# Nanobody design against a bacterial HigA-family antitoxin

The target was a bacterial addiction module antidote protein of the HigA family, possibly a single domain of it.

Target sequence: MTSRSSTITEGGTAVHTQPTNPFHPGELLREEFLDPMGITQAEFAQRIGWTRARLNELIRGKRGVTAEAALDLADTLGTSAKLWMNLQATYDLDRAAKSRRVA

The site comprised a loop stretch from T17 to F23, a helical stretch from E27 to M37, and a second patch from S80 to T90. The binder was a 125-residue nanobody (VHH), numbered sequentially rather than by an antibody scheme.

Starting sequence: QVQLQESGGGLVQPGGSLRLSCAASGFTVSTNGMGWFRQAPGKEREFVAASAEQYGYTNYADSVKGRFTISTDNAKNTVYLQMNSLNSGDTAVYYCAASKRFLLGWRRVGRVDYWGQGTQVTVSS

Predicted structure:
């Protein structure tokens, strides 16, 4: 995948309190959990109680993490639910900020 | 090129405190996963603490929770591990770890992109 390094500094220090190039939560789910655990999407969908299509949409970045999804992920993976909400919020904020800076 | 340089290790009495430092160059601490792992003689390297300020994330191994604190100084591009109430089970080589893409709180050393050389902490009775 493409570069994760992007530094934008305009008019102050506020930019470095905001993450740059945040991962979509689905990317982190696949890269940090499913692949290292050796679990297929089909197997994980069964474990978490989601359809395979729903899970695939999350992993492909076409679906976000709702509070209910965050609870499901946390229960299934042994993480906090807040991790998933923070990932989603950070991603959404970055997308919105970048959209506002279209030159 | 990325470099991690640890300091602050040493010999300490049970109940004592140490602060480890990890000065980073070649990348920015605040936008990457940063962490500390440790390895006692004859044991596997184990997770101690992690920080990913990009996501507002910190995590600690259960054995150190409440006693150790990870923190950062972004101006100095440095990560710290404050270790309090040390006991003999904390004796180990402590490694600074960094990941440019991933969280480090998952007990998987394979997600670490860069390691420091390690600093010895010895808690002697």
């Amino acid at each position: 995948m493409t570069s994760r390094s992007s530094t934008i500094t305009e008019g102050g220090t506020a930019v470095h309190t905001q993450p740059t190039n945040p991962f979509h939560p689905g990317e982190l789910l696949r890269e940090e959990f499913l692949d290292p655990m050796g679990i297929t999407q089909a197997e994980f969908a069964q474990r978490i109680g989601w359809t395979r299509a729903r899970l695939n949409e999350l992993i492909r970045g076409k679906r976000g993490v709702t509070a209910e999804a965050a609870l499901d992920l946390a229960d299934t993976l042994g993480t906090s639910a807040k991790l998933w909400m923070n990932l989603q919020a950070t991603y959404d904020l970055d997308r919105a900020a970048k959209s506002r800076r279209v030159a | 090129q990325v470099q991690l340089q640890e300091s602050g290790g040493g010999l300490v009495q049970p109940g004592g405190s140490l602060r480890l430092s990890c000065a980073a160059s070649g990348f920015t601490v605040s936008t990457n996963g940063m962490g500390w792992f440790r390895q006692a003689p004859g044991k596997e390297r184990e997770f101690v603490a992690a920080s990913a300020e990009q996501y507002g994330y910190t995590n600690y191994a259960d054995s150190v929770k409440g006693r150790f604190t990870i923190s950062t100084d972004n101006a100095k591009n440095t990560v710290y591990l404050q270790m309090n109430s040390l006991n003999s089970g904390d004796t180990a080589v402590y490694y600074c770890a960094a990941s440019k893409r991933f969280l480090l709180g998952w007990r998987r050393v394979g997600r670490v992109d860069y390691w420091g050389q390690g600093t010895q902490v010895t808690v002697s009775s």

All structures and binding effects were computed, not measured. Each step was compared with the running best, initially the starting design, which had no reliable pose. Substitutions always refer to the binder.

## 1. R101K/L103I

Two conservative CDR3 substitutions kept a positive charge and an aliphatic side chain, at positions with no established contacts. Predicted binding was essentially unchanged. The pose remained uncertain, and neither substitution was kept.

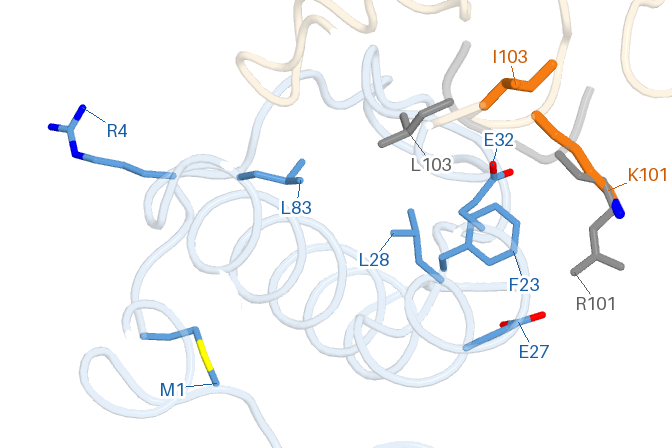
R101K/L103I near target F23, E27, L28 and E32, with old side chains gray, new ones orange and target residues blue. Only one of the repeated predictions is pictured each time, with dashes for its possible hydrogen bonds; the text goes by what most predictions agree on, which may be fewer bonds.

## 2. R101E/F102R

This step reversed the charge at 101 and replaced the neighboring aromatic ring with arginine, again without known contacts. The pair was predicted to weaken binding. Glutamate may have suited the acidic site poorly, but no dependable pose supported that inference.

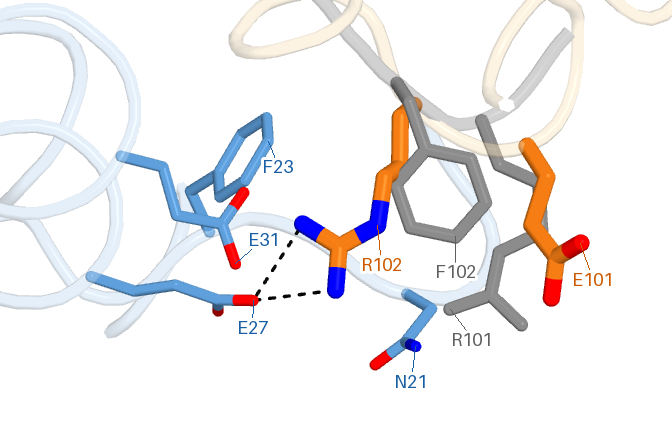
R101E/F102R near target N21, F23, E27 and E31.

## 3. Q54L/Y55R

In CDR2, also without defined contacts, glutamine became hydrophobic and tyrosine became cationic. The variant performed about as well as the start in silico. Its placement stayed unresolved, and it was not retained.

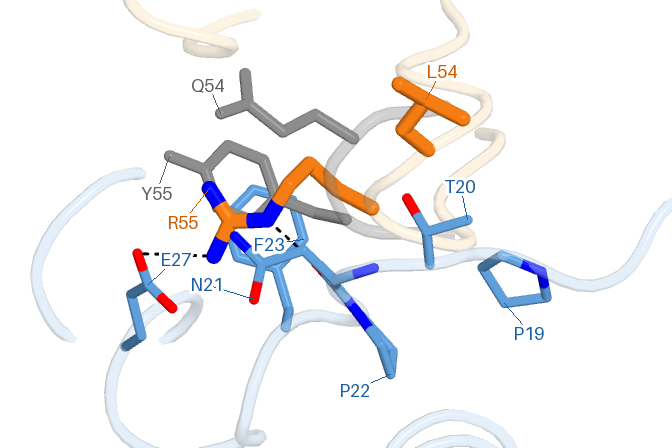
Q54L/Y55R near target P19, N21 and F23.

## 4. Y55W/R108D

A larger ring in CDR2 accompanied a charge reversal in CDR3; neither old residue had an assignable partner. The combination was predicted to be harmful. With no trustworthy pose, the cause remained unclear.

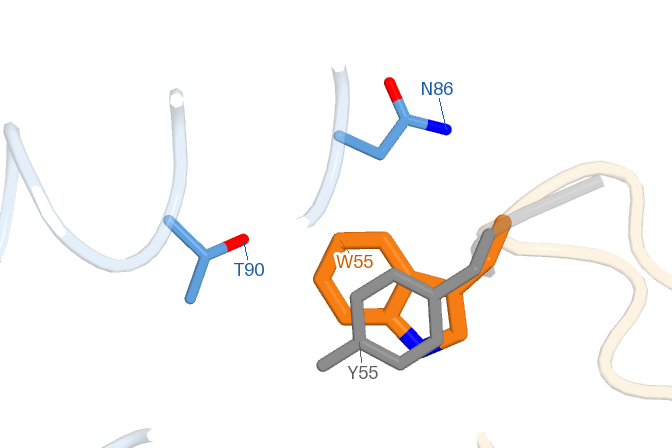
Y55W near target N86 and T90.

## 5. R101I/F102D

These substitutions removed a positive charge and added a negative one in the still unplaced CDR3. The design underperformed in silico and again lacked a reliable pose. As in step 2, a more acidic loop may have been a poor match for the target's glutamates.

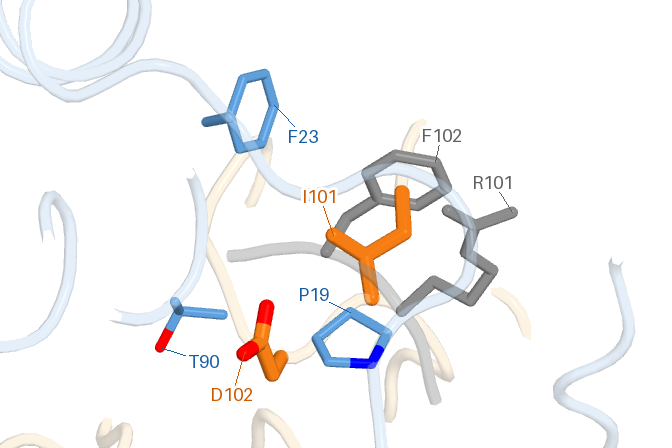
R101I/F102D near target P19, F23 and T90.

## 6. R107P/R108S

Two CDR3 arginines without established contacts became proline and serine. This was predicted to strengthen binding, and the variant became the running best. A defined pose emerged, although neither new residue touched the target consistently. Proline may have restricted the loop, or shedding two bulky cations may have let it settle; the two effects could not be separated.

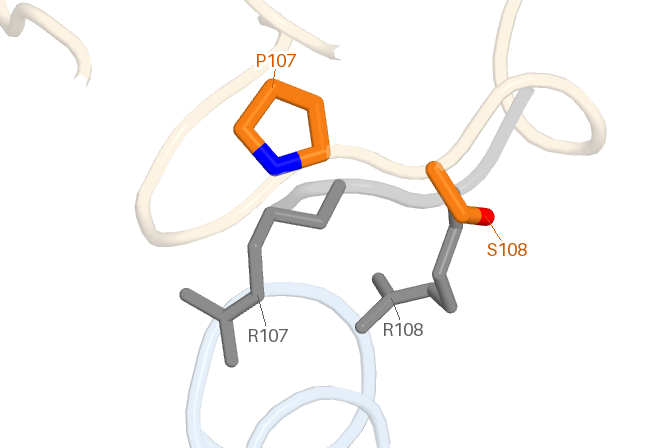
R107P/R108S, with no target residue close enough to be drawn.

## 7. L104R/R111Y

In CDR3, L104 lay against target E32 and F33 and formed a backbone hydrogen bond to E32. R111 made a salt bridge with E32 and a hydrogen bond to the backbone of E31. Replacing both was predicted to weaken binding severely, and the pose became unreliable. Losing hydrophobic packing and a charge pair together probably loosened the loop's hold on this helix.

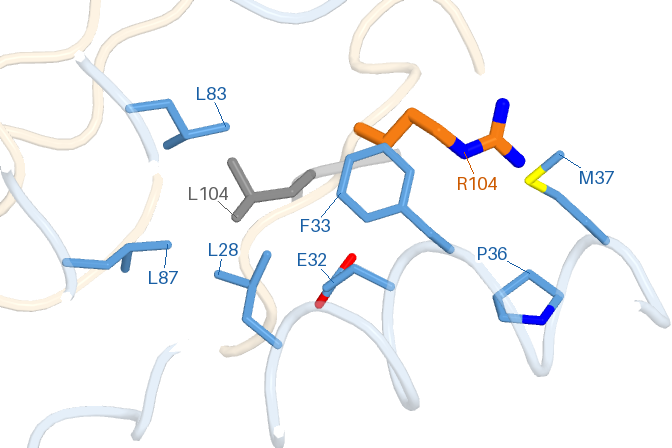
L104R near target E32, F33, P36 and M37.

## 8. K100T/R101Y

Binder K100 only grazed target F23, whereas R101 rested on it and formed salt bridges with E27 and E31. The pair was predicted to be harmless but offered no gain, so it was not kept. T100 remained peripheral. Y101 packed against F23, E31 and E32 and hydrogen-bonded to E27, while binder R111 gained a salt bridge with E31. These contacts plausibly offset the lost ones.

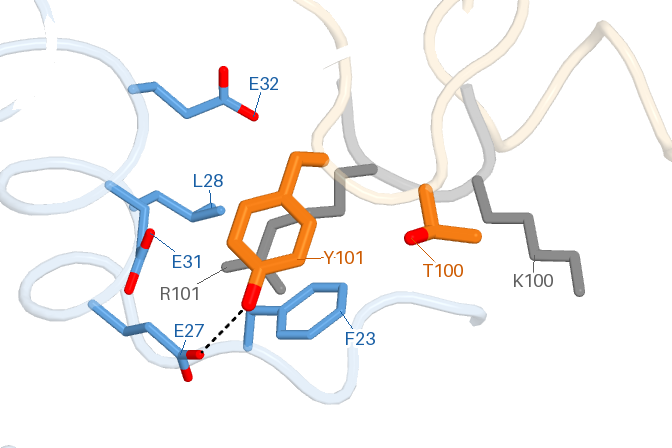
K100T/R101Y near target F23, E27, E31 and E32.

## 9. Q54I/W106G

Q54 in CDR2 sat against target P19, and W106 in CDR3 merely brushed E32 and P36. The variant outperformed the running best in silico and replaced it.

I54 kept the P19 contact, and G106 had no stable partner. The pose shifted: binder T31 gained packing on T17 and Q18, and Y55 gained a backbone hydrogen bond to N86. Meanwhile, R101 lost its E31 salt bridge and L104 its packing on E32 and F33. Isoleucine may have suited the nonpolar proline ring, or glycine may have freed CDR3 to reseat.

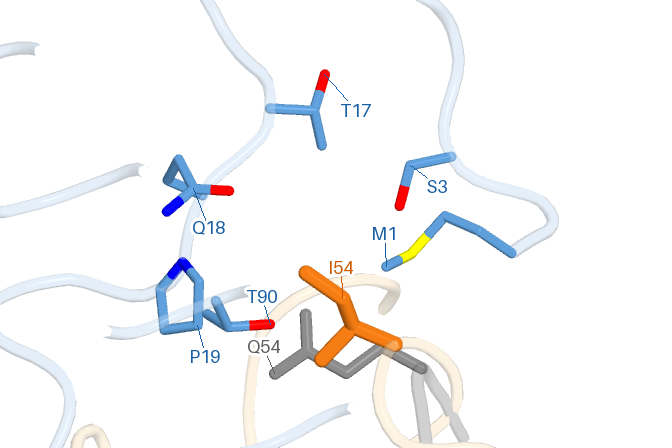
Q54I near target T17, Q18 and P19.

## 10. Y57L/F102A

Both substitutions removed aromatic rings: Y57 in CDR2 had contacted target L83, and F102 in CDR3 had covered F23, E31 and E32. They were predicted to be very harmful, leaving no dependable pose. Reducing contact surface in two loops at once was a likely cause.

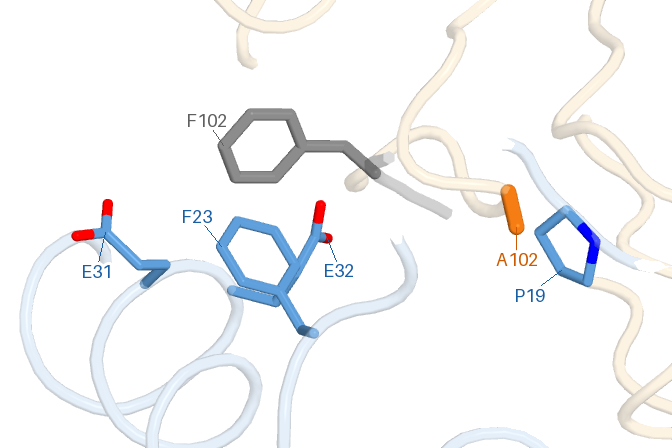
F102A, laid onto the earlier pose, near target F23, E31 and E32.

## 11. K100S/L103N

Binder K100 had no persistent contact, but L103 packed against target L28, E32 and L83 and made a backbone hydrogen bond to E32. The variant underperformed badly in silico. In a shifted pose, S100 skimmed N21, N103 retained only packing on E32, and R101 lost its hydrogen bond to the N21 backbone. A polar amide was probably a poor partner for the two target leucines.

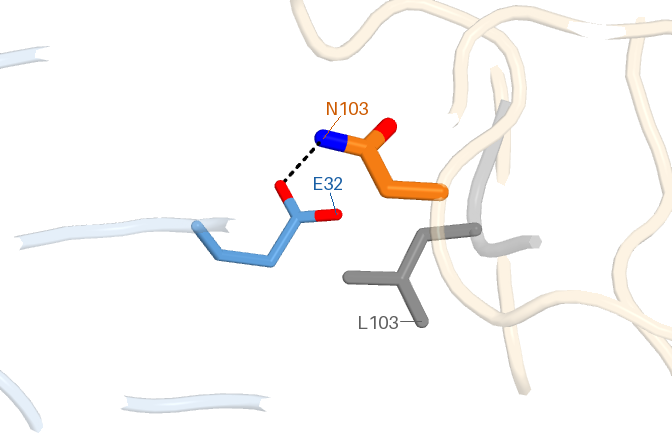
L103N near target E32.

## 12. N32Y/E53W

Large aromatics replaced binder N32 in CDR1 and E53 in CDR2, neither of which touched the target steadily. Predicted binding weakened sharply, and the pose was no longer reliable. No lost direct contact explained this, though the added bulk may have disturbed the loops.

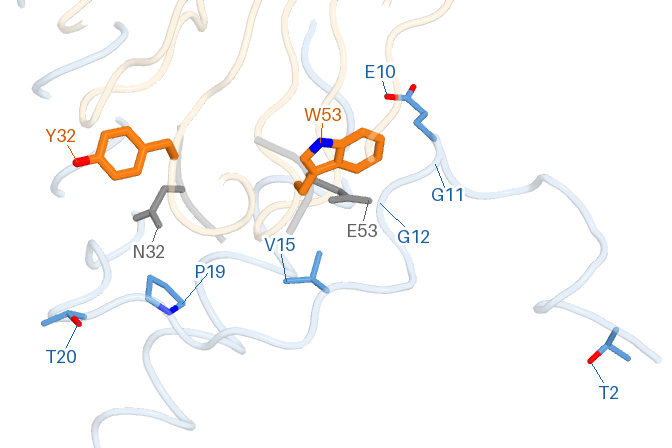
N32Y/E53W near target V15, P19 and T20.

## 13. F102L/G105A

Binder F102 lay across target F23, E31 and E32, while G105 was only just in reach of E32. The substitutions were predicted to weaken binding. L102 moved to L28 and A105 met F33, but the shifted pose cost R101 its hydrogen bond to N21 and R111 its salt bridge with E31. The new nonpolar contacts apparently did not repay those losses.

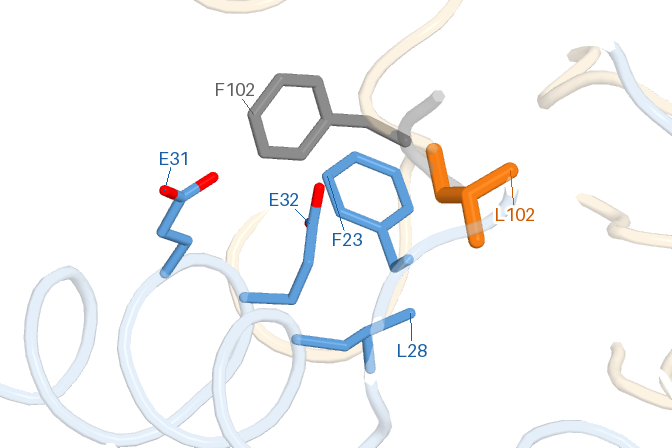
F102L near target F23, L28, E31 and E32.

## 14. Y57F/R101M

This step removed the hydroxyl from Y57, which contacted target L83, and the guanidinium from R101, which rested on F23 and hydrogen-bonded to the N21 backbone. The pair was predicted to be highly harmful, and no reliable pose remained. Methionine's side chain could not replace that hydrogen bond, although Y57 had also changed in step 10 and may have shared responsibility.

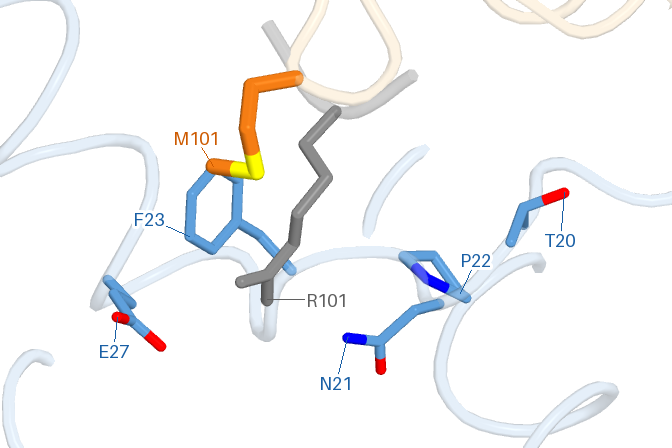
R101M, laid onto the earlier pose, near target N21, F23 and E27.

## 15. I54M/L103K

Binder I54 contacted target P19, and L103 sat against L28, E32 and L83. The variant fell far below the running best in silico. M54 still reached P19, but K103 only brushed E31 and E32. As the pose moved, L104 took up contacts with L28 and E32, while Y55 lost L83 and F102 lost both glutamates. Lysine probably fitted the leucine patch poorly, despite the nearby acids.

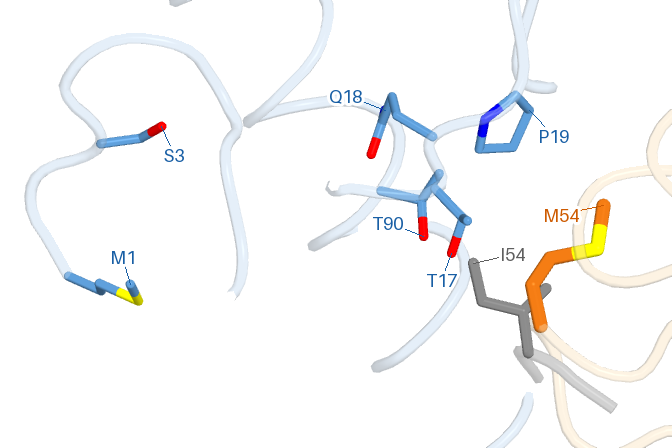
I54M near target T17, Q18 and P19.

## 16. R101Y/L103P

Tyrosine replaced the arginine that engaged target N21 and F23, and proline replaced the leucine at L28, E32 and L83. Together they were predicted to weaken binding greatly, and the pose became uncertain. Proline lacks a backbone NH and constrains the chain, making it the likelier cause. R101Y had been tolerated in step 8, although in an earlier pose.

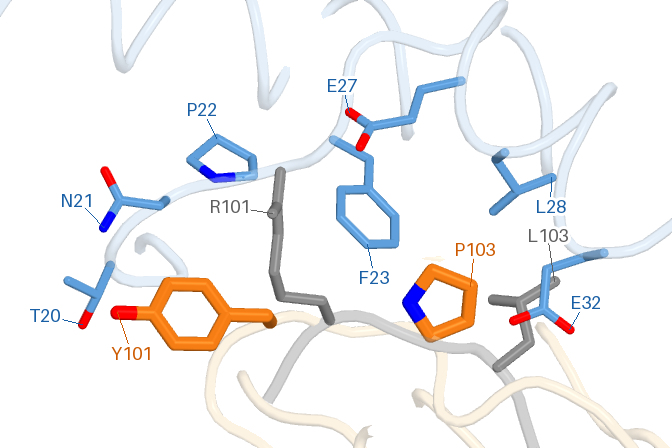
R101Y/L103P near target N21, F23, L28 and E32.

## 17. F102S/G105H

F102, spanning target F23, E31 and E32, became small and polar, while G105, at the edge of E32, gained a ring. The pair was predicted to be neutral and was not carried forward. S102 hydrogen-bonded to E32, H105 packed against E32 and F33, and R111 gained a salt bridge with E32. Phenylalanine at 102 thus seemed replaceable when other contacts compensated.

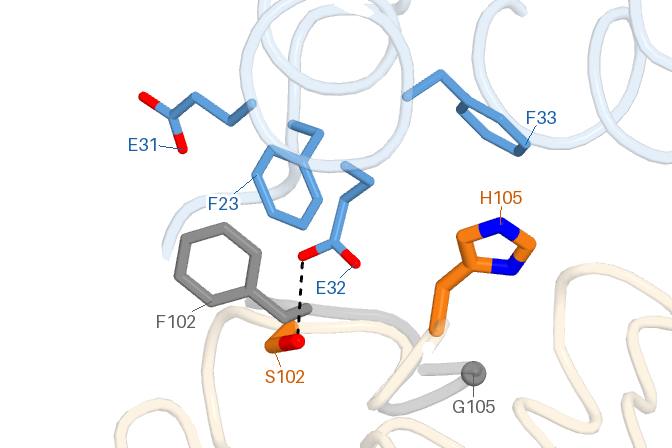
F102S/G105H near target F23, E31, E32 and F33.

## 18. T31Q/R101N

T31 in CDR1 nestled against target T17, Q18 and P19, and R101 engaged N21 and F23. The design underperformed by a wide margin in silico. Q31 kept only slight contact with Q18 and P19, and N101 with E32. The pose shifted, and Y55 lost its packing on L83 and N86, although R111 gained contacts with E32 and P36. Glutamine may have been too long for its place, and asparagine too short.

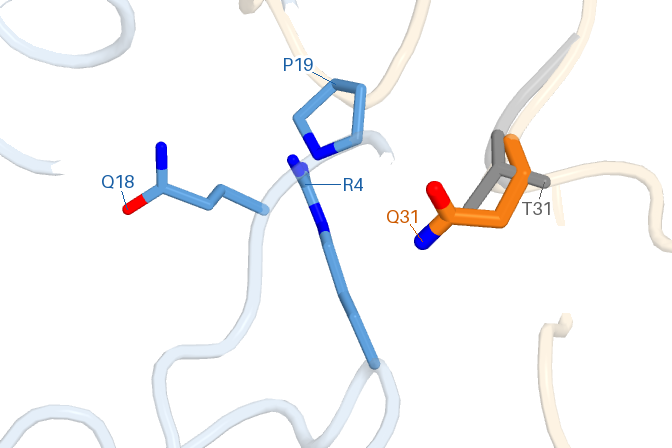
T31Q near target Q18 and P19.

## 19. A52Y/L103F

A52 in CDR2 had no lasting target contact, while L103 occupied the patch at L28, E32 and L83. The substitutions were predicted to be helpful, and both were kept.

Y52 made no steady contact either, but F103 packed against F23, L28 and L83. Binder S108 gained contact with P36, while F102 lost its packing on E31 and E32, and R111 its hydrogen bond to E31. The larger ring probably filled the hydrophobic patch better, though an indirect contribution from Y52 could not be excluded.

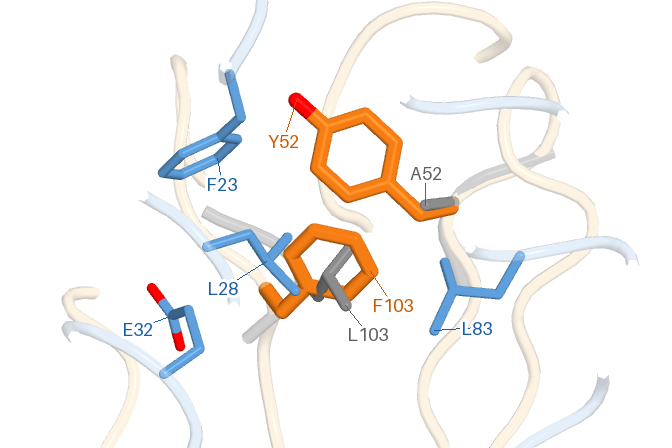
A52Y/L103F near target F23, L28, E32 and L83.

## The final design and the target's preferences

The best design overall came from step 19 and carried A52Y/Q54I/L103F/W106G/R107P/R108S. It far outperformed the start in silico, with a moderately confident predicted interface.

Final sequence: QVQLQESGGGLVQPGGSLRLSCAASGFTVSTNGMGWFRQAPGKEREFVAASYEIYGYTNYADSVKGRFTISTDNAKNTVYLQMNSLNSGDTAVYYCAASKRFFLGGPSVGRVDYWGQGTQVTVSS

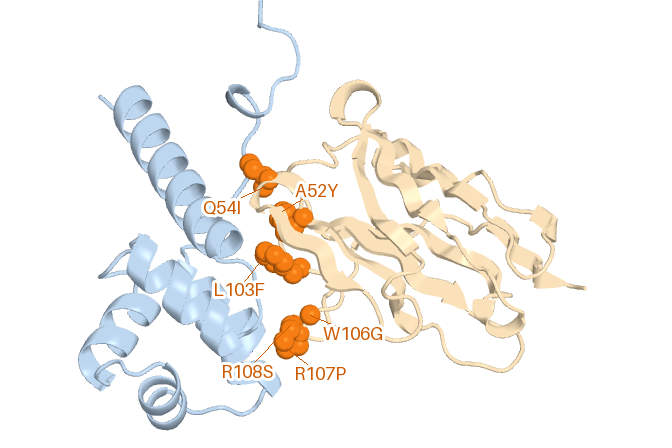
The final complex, with the target pale blue, the binder pale orange and side chains that differ from the start as orange spheres.

The predictions favored a large hydrophobic side chain at binder position 103, filling the patch of target F23, L28 and L83. Beside it, R101 combined packing on N21 and F23 with a hydrogen bond to the N21 backbone and a salt bridge to E27. F102 also contacted F23 but appeared more replaceable.

Around this center, the models favored compact T31 against target T17 to P19, nonpolar I54 on P19, and aromatic Y55 across L83, N86, L87 and T90. The small residues P107 and S108 covered the other edge, at E32, P36 and M37.

Because substitutions came in pairs, the cautions remained inferences. The predictions disfavored polar, charged or proline residues at 103, side chains at 101 that could not reach and hydrogen-bond to the target, bulky aromatics at 32 and 53 together, and changes to Y57. Added negative charge in CDR3 also fared poorly, yet extra arginines were no remedy: the models favored positive charge where it had a specific partner.